Designing a minibinder for a DUF2452 domain-containing protein

The target is a DUF2452 domain-containing protein from Bilateria, possibly a single domain of it: MQKIELAKEIQKADTFVQANACNKLQVIAEQIRFLQSQAEKILLETKRNTDLHHVACNFIKVPGNIYHLYQRSSGQKYFGMLSPQEWHTPHEYMGSFRLEHDQSWTPAEYLVEKDNQLQVLEKVLAHSDGRSACRSIQNIDMEM

The starting binder has 64 residues: SLSPEELMMRIQRAFGSNPSRADLREMRRYLRMAEREHGDDPEAQEPIEYMRALVRRAERLLAQ

Backbone model:
């Protein structure tokens, strides 16, 4: 066998080895981009939650309740207990948020999705055994 | 005398998350004070409307 033919076979193998590595690295790169997107979401939600806790509030907030964000003409934001359908506010309505037990805030438009996620999680924990207390807590909430 | 904003604060604190009948009596007291002391003040009418609406919410919750 000529040395030229062996060199061509080595070059072909090197090309396939490099292509295989590139394909595997491309999959890993896509996973990194996904994880970075999730990290950015967490950071933005953390900033929003922090900002909402710094909003002026003249009452003690209780987890599980929905509060309504208003902005005065001065630019000051504050929380109220009543929605814009329940009173005639002279201030700009900035949205409604539920305070969660972990001190995060859920915008009102996402409450259904949030509650569905919590129900799915409760079922997973109950299925993994030893989580019957979570199911009992959920049943109490539904009876309120 | 207490300002309309301070009366709003007190009525909201009395409402809490689940008002009792004692809480409702306290809320009604703050509303009466606001109406008596600020009923003629045009700038107090929106706070007073807020307090009335919150009392009505408490009344509905306790009627259940």
């Amino acid at each position: 066998m000529q040395k030229i033919e062996l060199a061509k076979e080595i070059q072909k193998a090197d090309t396939f080895v490099q292509a295989n590595a590139c394909n595997k690295l491309q999959v890993i790169a896509e996973q990194i981009r996904f994880l970075q997107s999730q990290a950015e979401k967490i950071l933005l939600e953390t900033k929003r939650n922090t900002d909402l806790h710094h909003v002026a509030c003249n009452f003690i907030k209780v987890p599980g309740n929905i509060y309504h964000l208003y902005q005065r003409s001065s630019g000051q934001k504050y929380f109220g207990m009543l929605s814009p359908q329940e009173w005639h506010t002279p201030h700009e309505y900035m949205g409604s948020f539920r305070l969660e037990h972990d001190q995060s805030w859920t915008p009102a438009e996402y409450l259904v999705e949030k509650d569905n996620q919590l129900q799915v999680l409760e079922k997973v924990l109950a299925h993994s055994d030893g989580r019957s207390a979570c199911r009992s807590i959920q049943n109490i909430d539904m009876e309120m | 005398s207490l300002s309309p904003e301070e009366l709003m604060m007190r009525i909201q604190r009395a409402f809490g998350s689940n008002p009792s009948r004692a809480d409702l009596r306290e809320m009604r007291r703050y509303l009466r004070m606001a109406e008596r002391e600020h009923g003629d003040d045009p700038e107090a009418q929106e706070p007073i409307e807020y307090m009335r609406a919150l009392v009505r919410r408490a009344e509905r919750l306790l009627a259940q």

All structures and binding outcomes here come from computation, not measurement.

Weaker or stronger: the binder with Y50→V + L54→I + R57→H? Weaker than the starting design, by prediction. All three positions lie on binder helix 3. Originally, Y50 and R57 hydrogen-bond to the backbone of target M81, while L54 rests against that residue. Y50 also leans on target L82 and W87, and R57 forms a salt bridge with target E86. The variant cannot be placed reliably on the target, perhaps because valine lacks tyrosine's ring and hydroxyl and histidine lacks arginine's reach. The starting design remains the current lead.

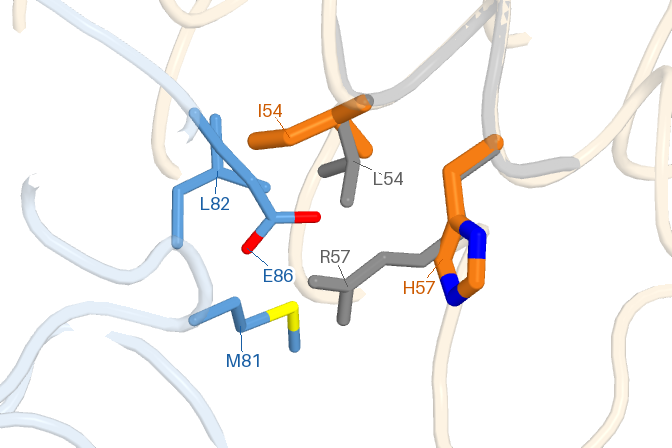
R57→H + L54→I, overlaid on the earlier pose near target M81, L82 and E86, with old side chains gray, new ones orange and target residues blue. The close-ups each come from a single predicted structure, whose polar contacts are dashed; a bond that most other predictions lack is treated as absent in the text.

Is the A53→D + R57→E variant a stronger binder? No, it is predicted to be weaker. On binder helix 3, A53 only grazes target L82 and E86, while R57 pairs with E86's negative charge. The substitutions remove that pairing and put two acidic side chains nearby. Charge repulsion is a plausible reason why no dependable bound structure emerges.

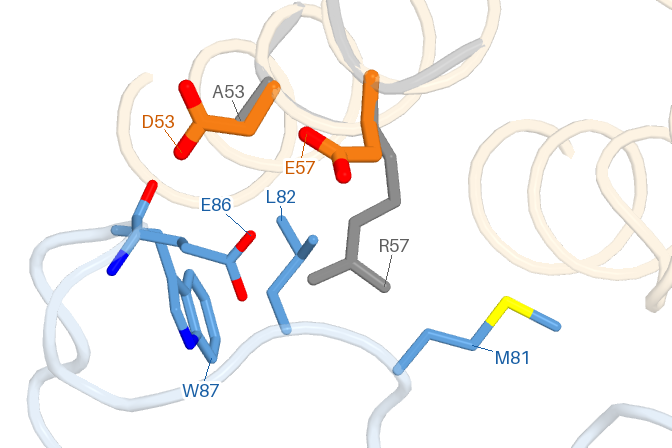
R57→E + A53→D, overlaid on the earlier pose near target M81, L82, E86 and W87.

How does Q12→L + R13→L fare against the current lead? It fares worse in the prediction. On binder helix 1, Q12 hydrogen-bonds to target N58 and lies against F59 and M81, while R13 just brushes target N58 and F59. Leucine offers nonpolar surface but no side-chain hydrogen bond. That loss may matter, though the variant's placement is too uncertain to tell.

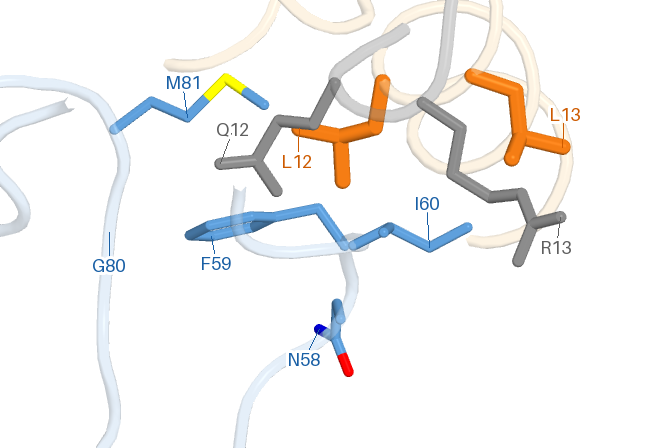
Q12→L + R13→L beside target N58, F59 and M81.

Does M9→L + Q12→Y make the binder weaker or stronger? Weaker, as modelled. Both original helix 1 residues contact target N58, M9 by packing and Q12 by a hydrogen bond. The new contacts are unresolved. Branched leucine is less adaptable than methionine, and a rigid tyrosine may be unable to put its polar group where glutamine's sits.

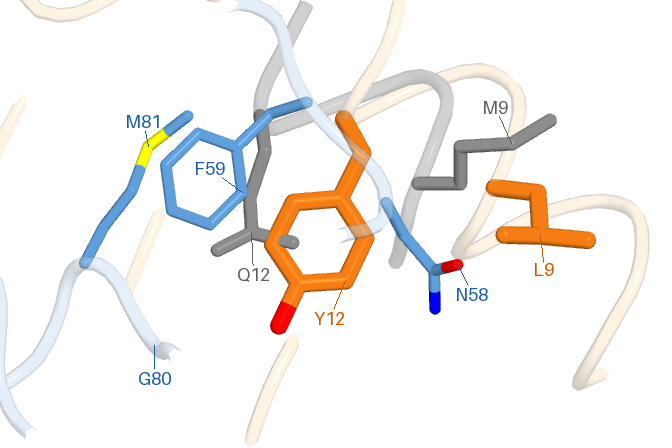
Q12→Y + M9→L beside target N58, F59 and M81.

Is the design with M9→L + Q12→V + N18→E a stronger binder? No, weaker binding is expected, and no clear binding arrangement appears. Binder loop residue N18 has no lasting target contact to lose, which points suspicion toward helix 1. There, both contacts with target N58 are altered again, and valine is short, nonpolar and less comfortable in a helix than glutamine.

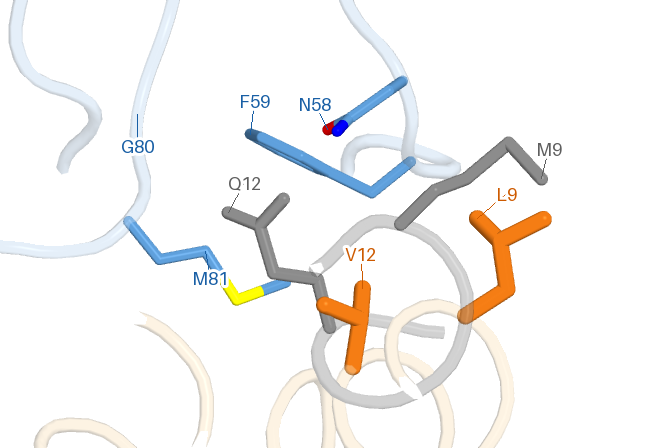
Q12→V + M9→L near target N58, F59 and M81.

How does Q12→F + R13→K compare with the current lead? It is predicted to fare worse. Lysine keeps the positive charge at binder position 13, so the more drastic change is at 12. Phenylalanine might seem a natural partner for target F59 and M81, but it cannot replace the hydrogen bond to N58. With no trustworthy complex to inspect, that explanation remains an inference.

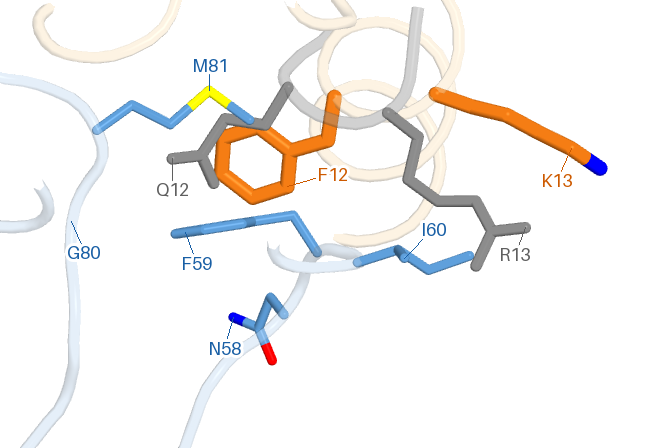
Q12→F + R13→K near target N58, F59, I60 and M81.

Weaker or stronger: the binder with F15→E + Y50→F + A53→W? The prediction is weaker, with no settled position on the target. Binder F15, on helix 1, packs against target M81, a role for which charged glutamate seems ill suited. On helix 3, phenylalanine lacks the hydroxyl that Y50 offers the M81 backbone, and tryptophan may crowd target L82 and E86. Any of these could be responsible.

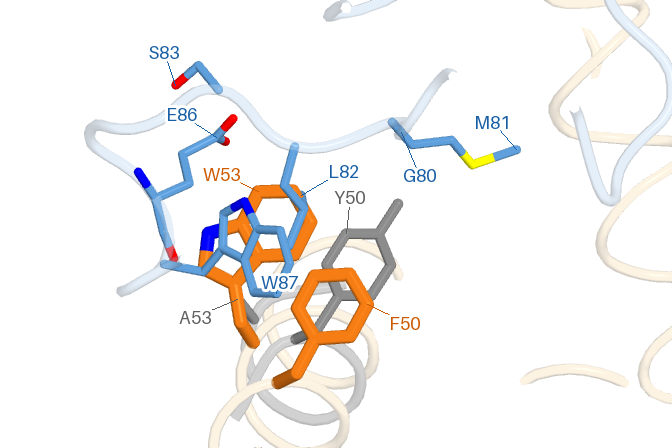
Y50→F + A53→W, overlaid on the earlier pose near target M81, L82, E86 and W87.

Is the Q12→L + E49→D variant a stronger binder? No, it is computed to bind more weakly. Binder E49, on helix 3, lies against target W87 and H88 and hydrogen-bonds to both the backbone and side chain of H88. Aspartate keeps the charge but may fall short of these partners. The new geometry is uncertain, and losing binder Q12's amide could also explain the result.

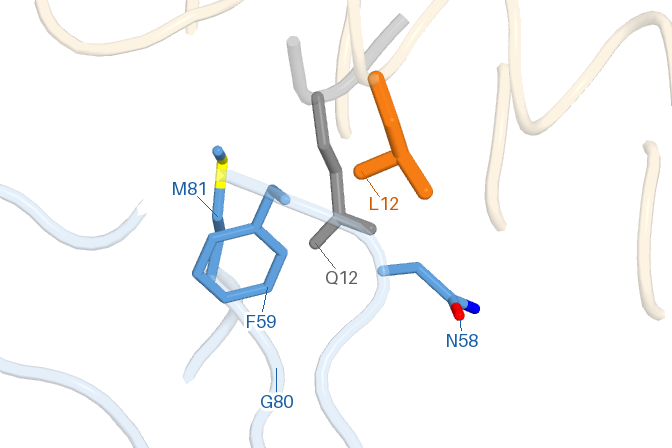
Q12→L beside target N58, F59, G80 and M81.

How does Q12→T + E46→Y + R57→S fare beside the current lead? Worse, according to the prediction, which finds no convincing fit. Binder E46, on helix 3, originally rests on target P90, and tyrosine's effect there is unknown. Threonine and serine are polar but probably too short to preserve the links from binder Q12 to target N58 and from binder R57 to target M81 and E86.

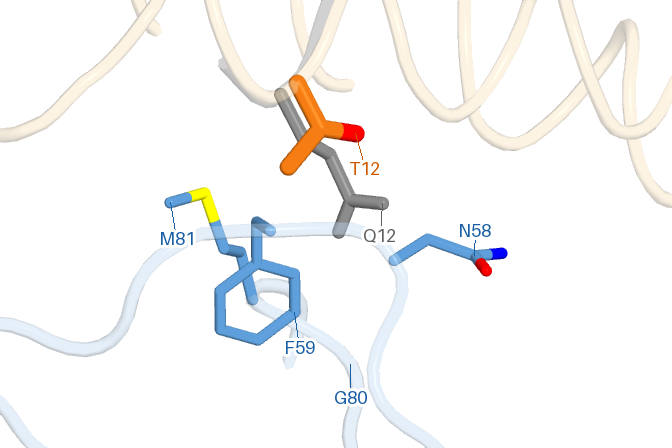
Q12→T beside target N58, F59, G80 and M81.

Is binding weaker or stronger with N18→Y + Y50→I + R60→N? Weaker, as computed. Binder N18 makes no consistent contact, and R60 on helix 3 only skims target E86. The likeliest cost is therefore binder Y50, whose backbone hydrogen bond to target M81 and flat surface against L82 and W87 isoleucine cannot reproduce. Where this variant would sit is unclear.

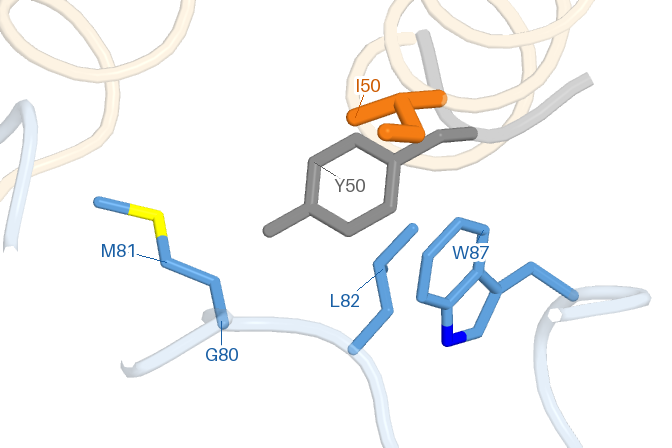
Y50→I near target M81, L82 and W87.

Is the F15→Y + R60→I variant a stronger binder? Yes, it is predicted to be stronger, and it becomes the current lead. Tyrosine at binder position 15 keeps an aromatic ring against target M81, while isoleucine at 60 gives up a marginal contact with target E86. Neither makes a new contact, so the contacts do not explain the gain.

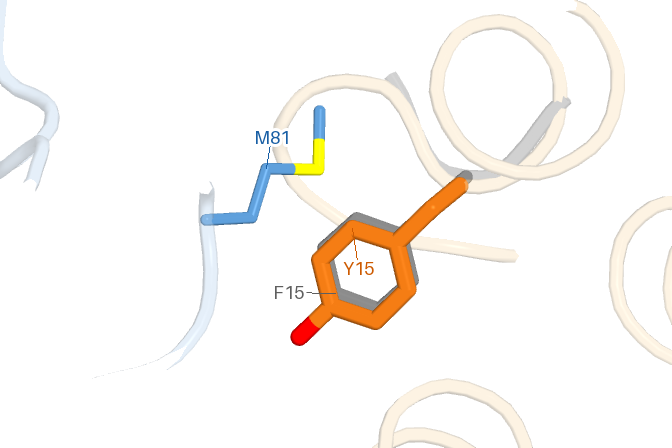
F15→Y beside target M81.

How does G16→D + E46→S + Y50→W compare with the current lead? It fares far worse in the prediction, with no reliable bound arrangement. Binder loop residue G16 lightly touches target N65 and M81, where aspartate would add bulk and charge. Serine shortens the side chain resting on target P90. Tryptophan keeps binder position 50 aromatic, but its larger ring may not preserve tyrosine's hydrogen bond to the target backbone.

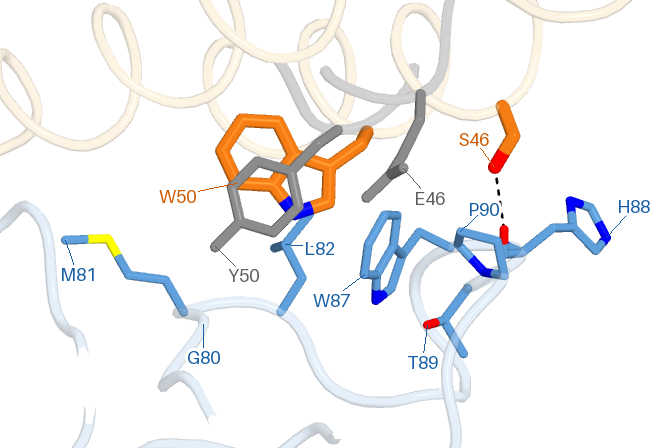
Y50→W + E46→S near target M81, L82, W87 and P90.

Weaker or stronger: the binder with I11→M + E46→G? Much stronger, by prediction, and both substitutions join the current lead. Binder position 11, on helix 1, has no persistent target contact before or after. Glycine at 46 trades packing on target P90 for faint contact with W87 and H88.

Other changes appear farther away. Relative to the previous lead, binder E5 gains a salt bridge with target R72, also seen in the starting design. Binder M8 now meets target W87, and binder M9 makes a backbone hydrogen bond to target N58, while binder S17 loses its packing on target V62. The binder may be settling differently, though neither substitution can be credited alone.

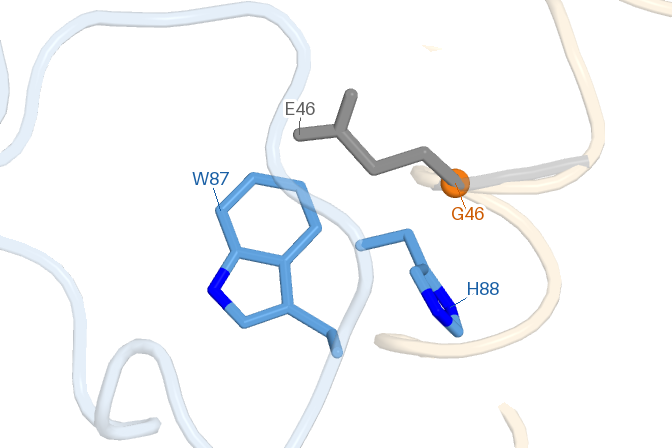
E46→G near target W87 and H88, with the old binder overlaid on the new pose.

Is the design with Y15→V + G16→Y + R57→K a stronger binder? No, it is expected to be far weaker, and its placement is unresolved. Valine removes the binder's ring beside target M81, and tyrosine may restrict a loop where glycine only grazes that same residue. Lysine retains the charge of binder R57 but lacks the broad, forked tip that probably helps it engage both target E86 and the M81 backbone.

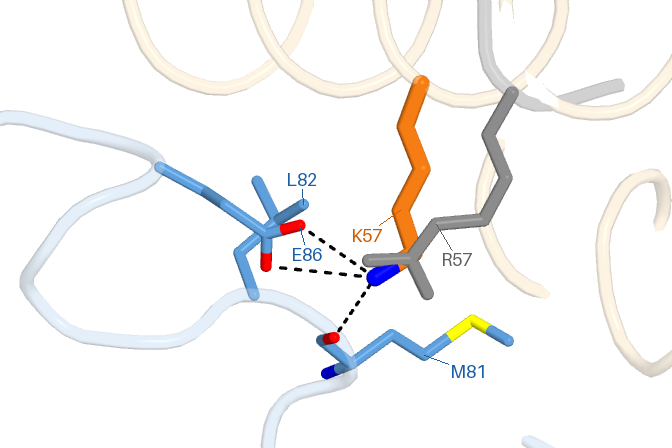
R57→K near target M81, L82 and E86.

Briefly, how does Q12→E + S20→T + E43→D fare against the current lead? It is modelled as worse. Binder E12 keeps the hydrogen bond to target N58 and the packing on F59, but loses both the packing on M81 and the bond that Q12 makes to its backbone in the current lead. A likely reason is that charged glutamate accepts hydrogen bonds but, unlike glutamine, cannot donate them.

Binder M8 also loses its packing on target W87, and binder M9 loses its backbone bond to target N58 and its packing on Y78. Binder positions 20, in a loop, and 43, on helix 3, have no regular target contact in either design.

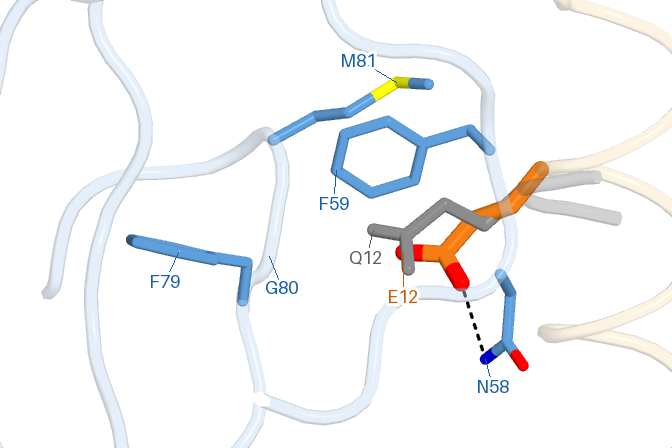
Q12→E beside target N58, F59, F79 and M81.

Does S17→G + R57→Q make the binder weaker or stronger? Far weaker, the prediction says, with no well-defined complex. Binder S17 only brushes target I60 and V62, though glycine could loosen its loop. Glutamine at binder position 57 can still form hydrogen bonds, but it is shorter than arginine and uncharged, so losing the salt bridge to target E86 may contribute.

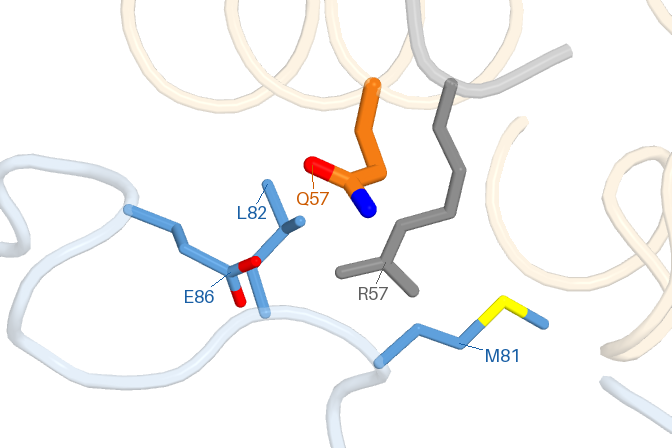
R57→Q near target M81, L82 and E86.

Is the E5→W + P47→T + A53→G variant a stronger binder? Yes, stronger binding is predicted, and all three substitutions are kept. On binder helix 1, tryptophan gives up E5's salt bridge with target R72 but still lies against that residue and also reaches Q76. Its broad ring plausibly suits their flat side-chain ends.

On binder helix 3, T47 keeps proline's light touch on target W87 and adds one on P90, while G53 grazes target L82 but no longer E86. Elsewhere, binder M8 gains packing on target Y78, and binder Y50 gains a hydrogen bond to the backbone of target L82. Each substitution's share is unknown.

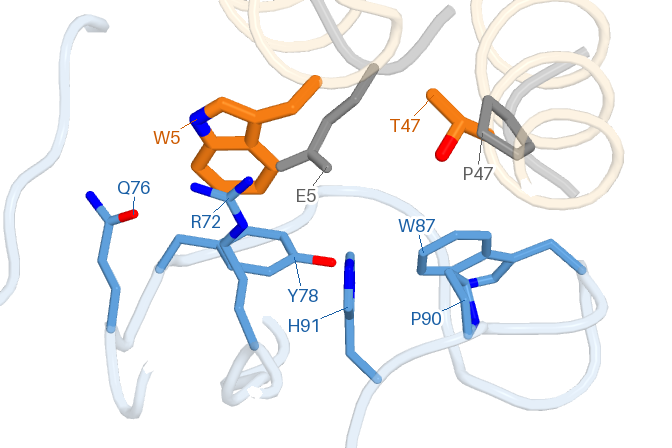
E5→W + P47→T with target R72, Q76, Y78, W87 and P90.

This design is the best overall, with a confidently modelled interface and far better predicted binding than the start. It carries E5→W + I11→M + F15→Y + E46→G + P47→T + A53→G + R60→I, and its sequence is: SLSPWELMMRMQRAYGSNPSRADLREMRRYLRMAEREHGDDPEAQGTIEYMRGLVRRAEILLAQ

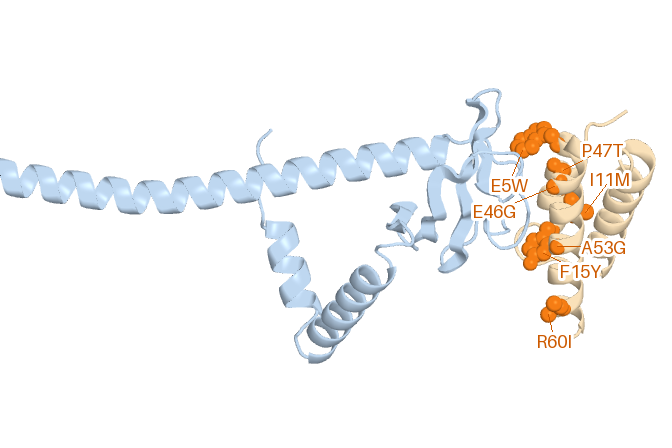
The whole final complex, with the target pale blue, the binder pale orange and side chains that differ from the start as orange spheres.

The predictions favor a binder that surrounds target M81 and hydrogen-bonds to the nearby backbone. On helix 1, that means glutamine at 12, packing on target F59 and M81 and bonding to the F79 and M81 backbones, and an aromatic ring at 15. Binder W5 extends the interface to target R72 and Q76, binder M8 and M9 cover target Y78, and binder M9 and R13 meet target N58.

On helix 3, they favor glutamate at 49 for target W87 and H88, tyrosine at 50 for target M81, L82 and W87, leucine at 54 against target M81, and arginine at 57 to bridge the target's M81 backbone and E86. Glycine is accommodated at 46 and 53.

They disfavor replacing binder Q12, Y50 or R57, even with close chemical relatives, and possibly adding bulk or negative charge at 16 or 53. Because every design changes several positions, these preferences are inferences, but the predicted gains all come from keeping the central hydrogen-bonding residues and varying those around them.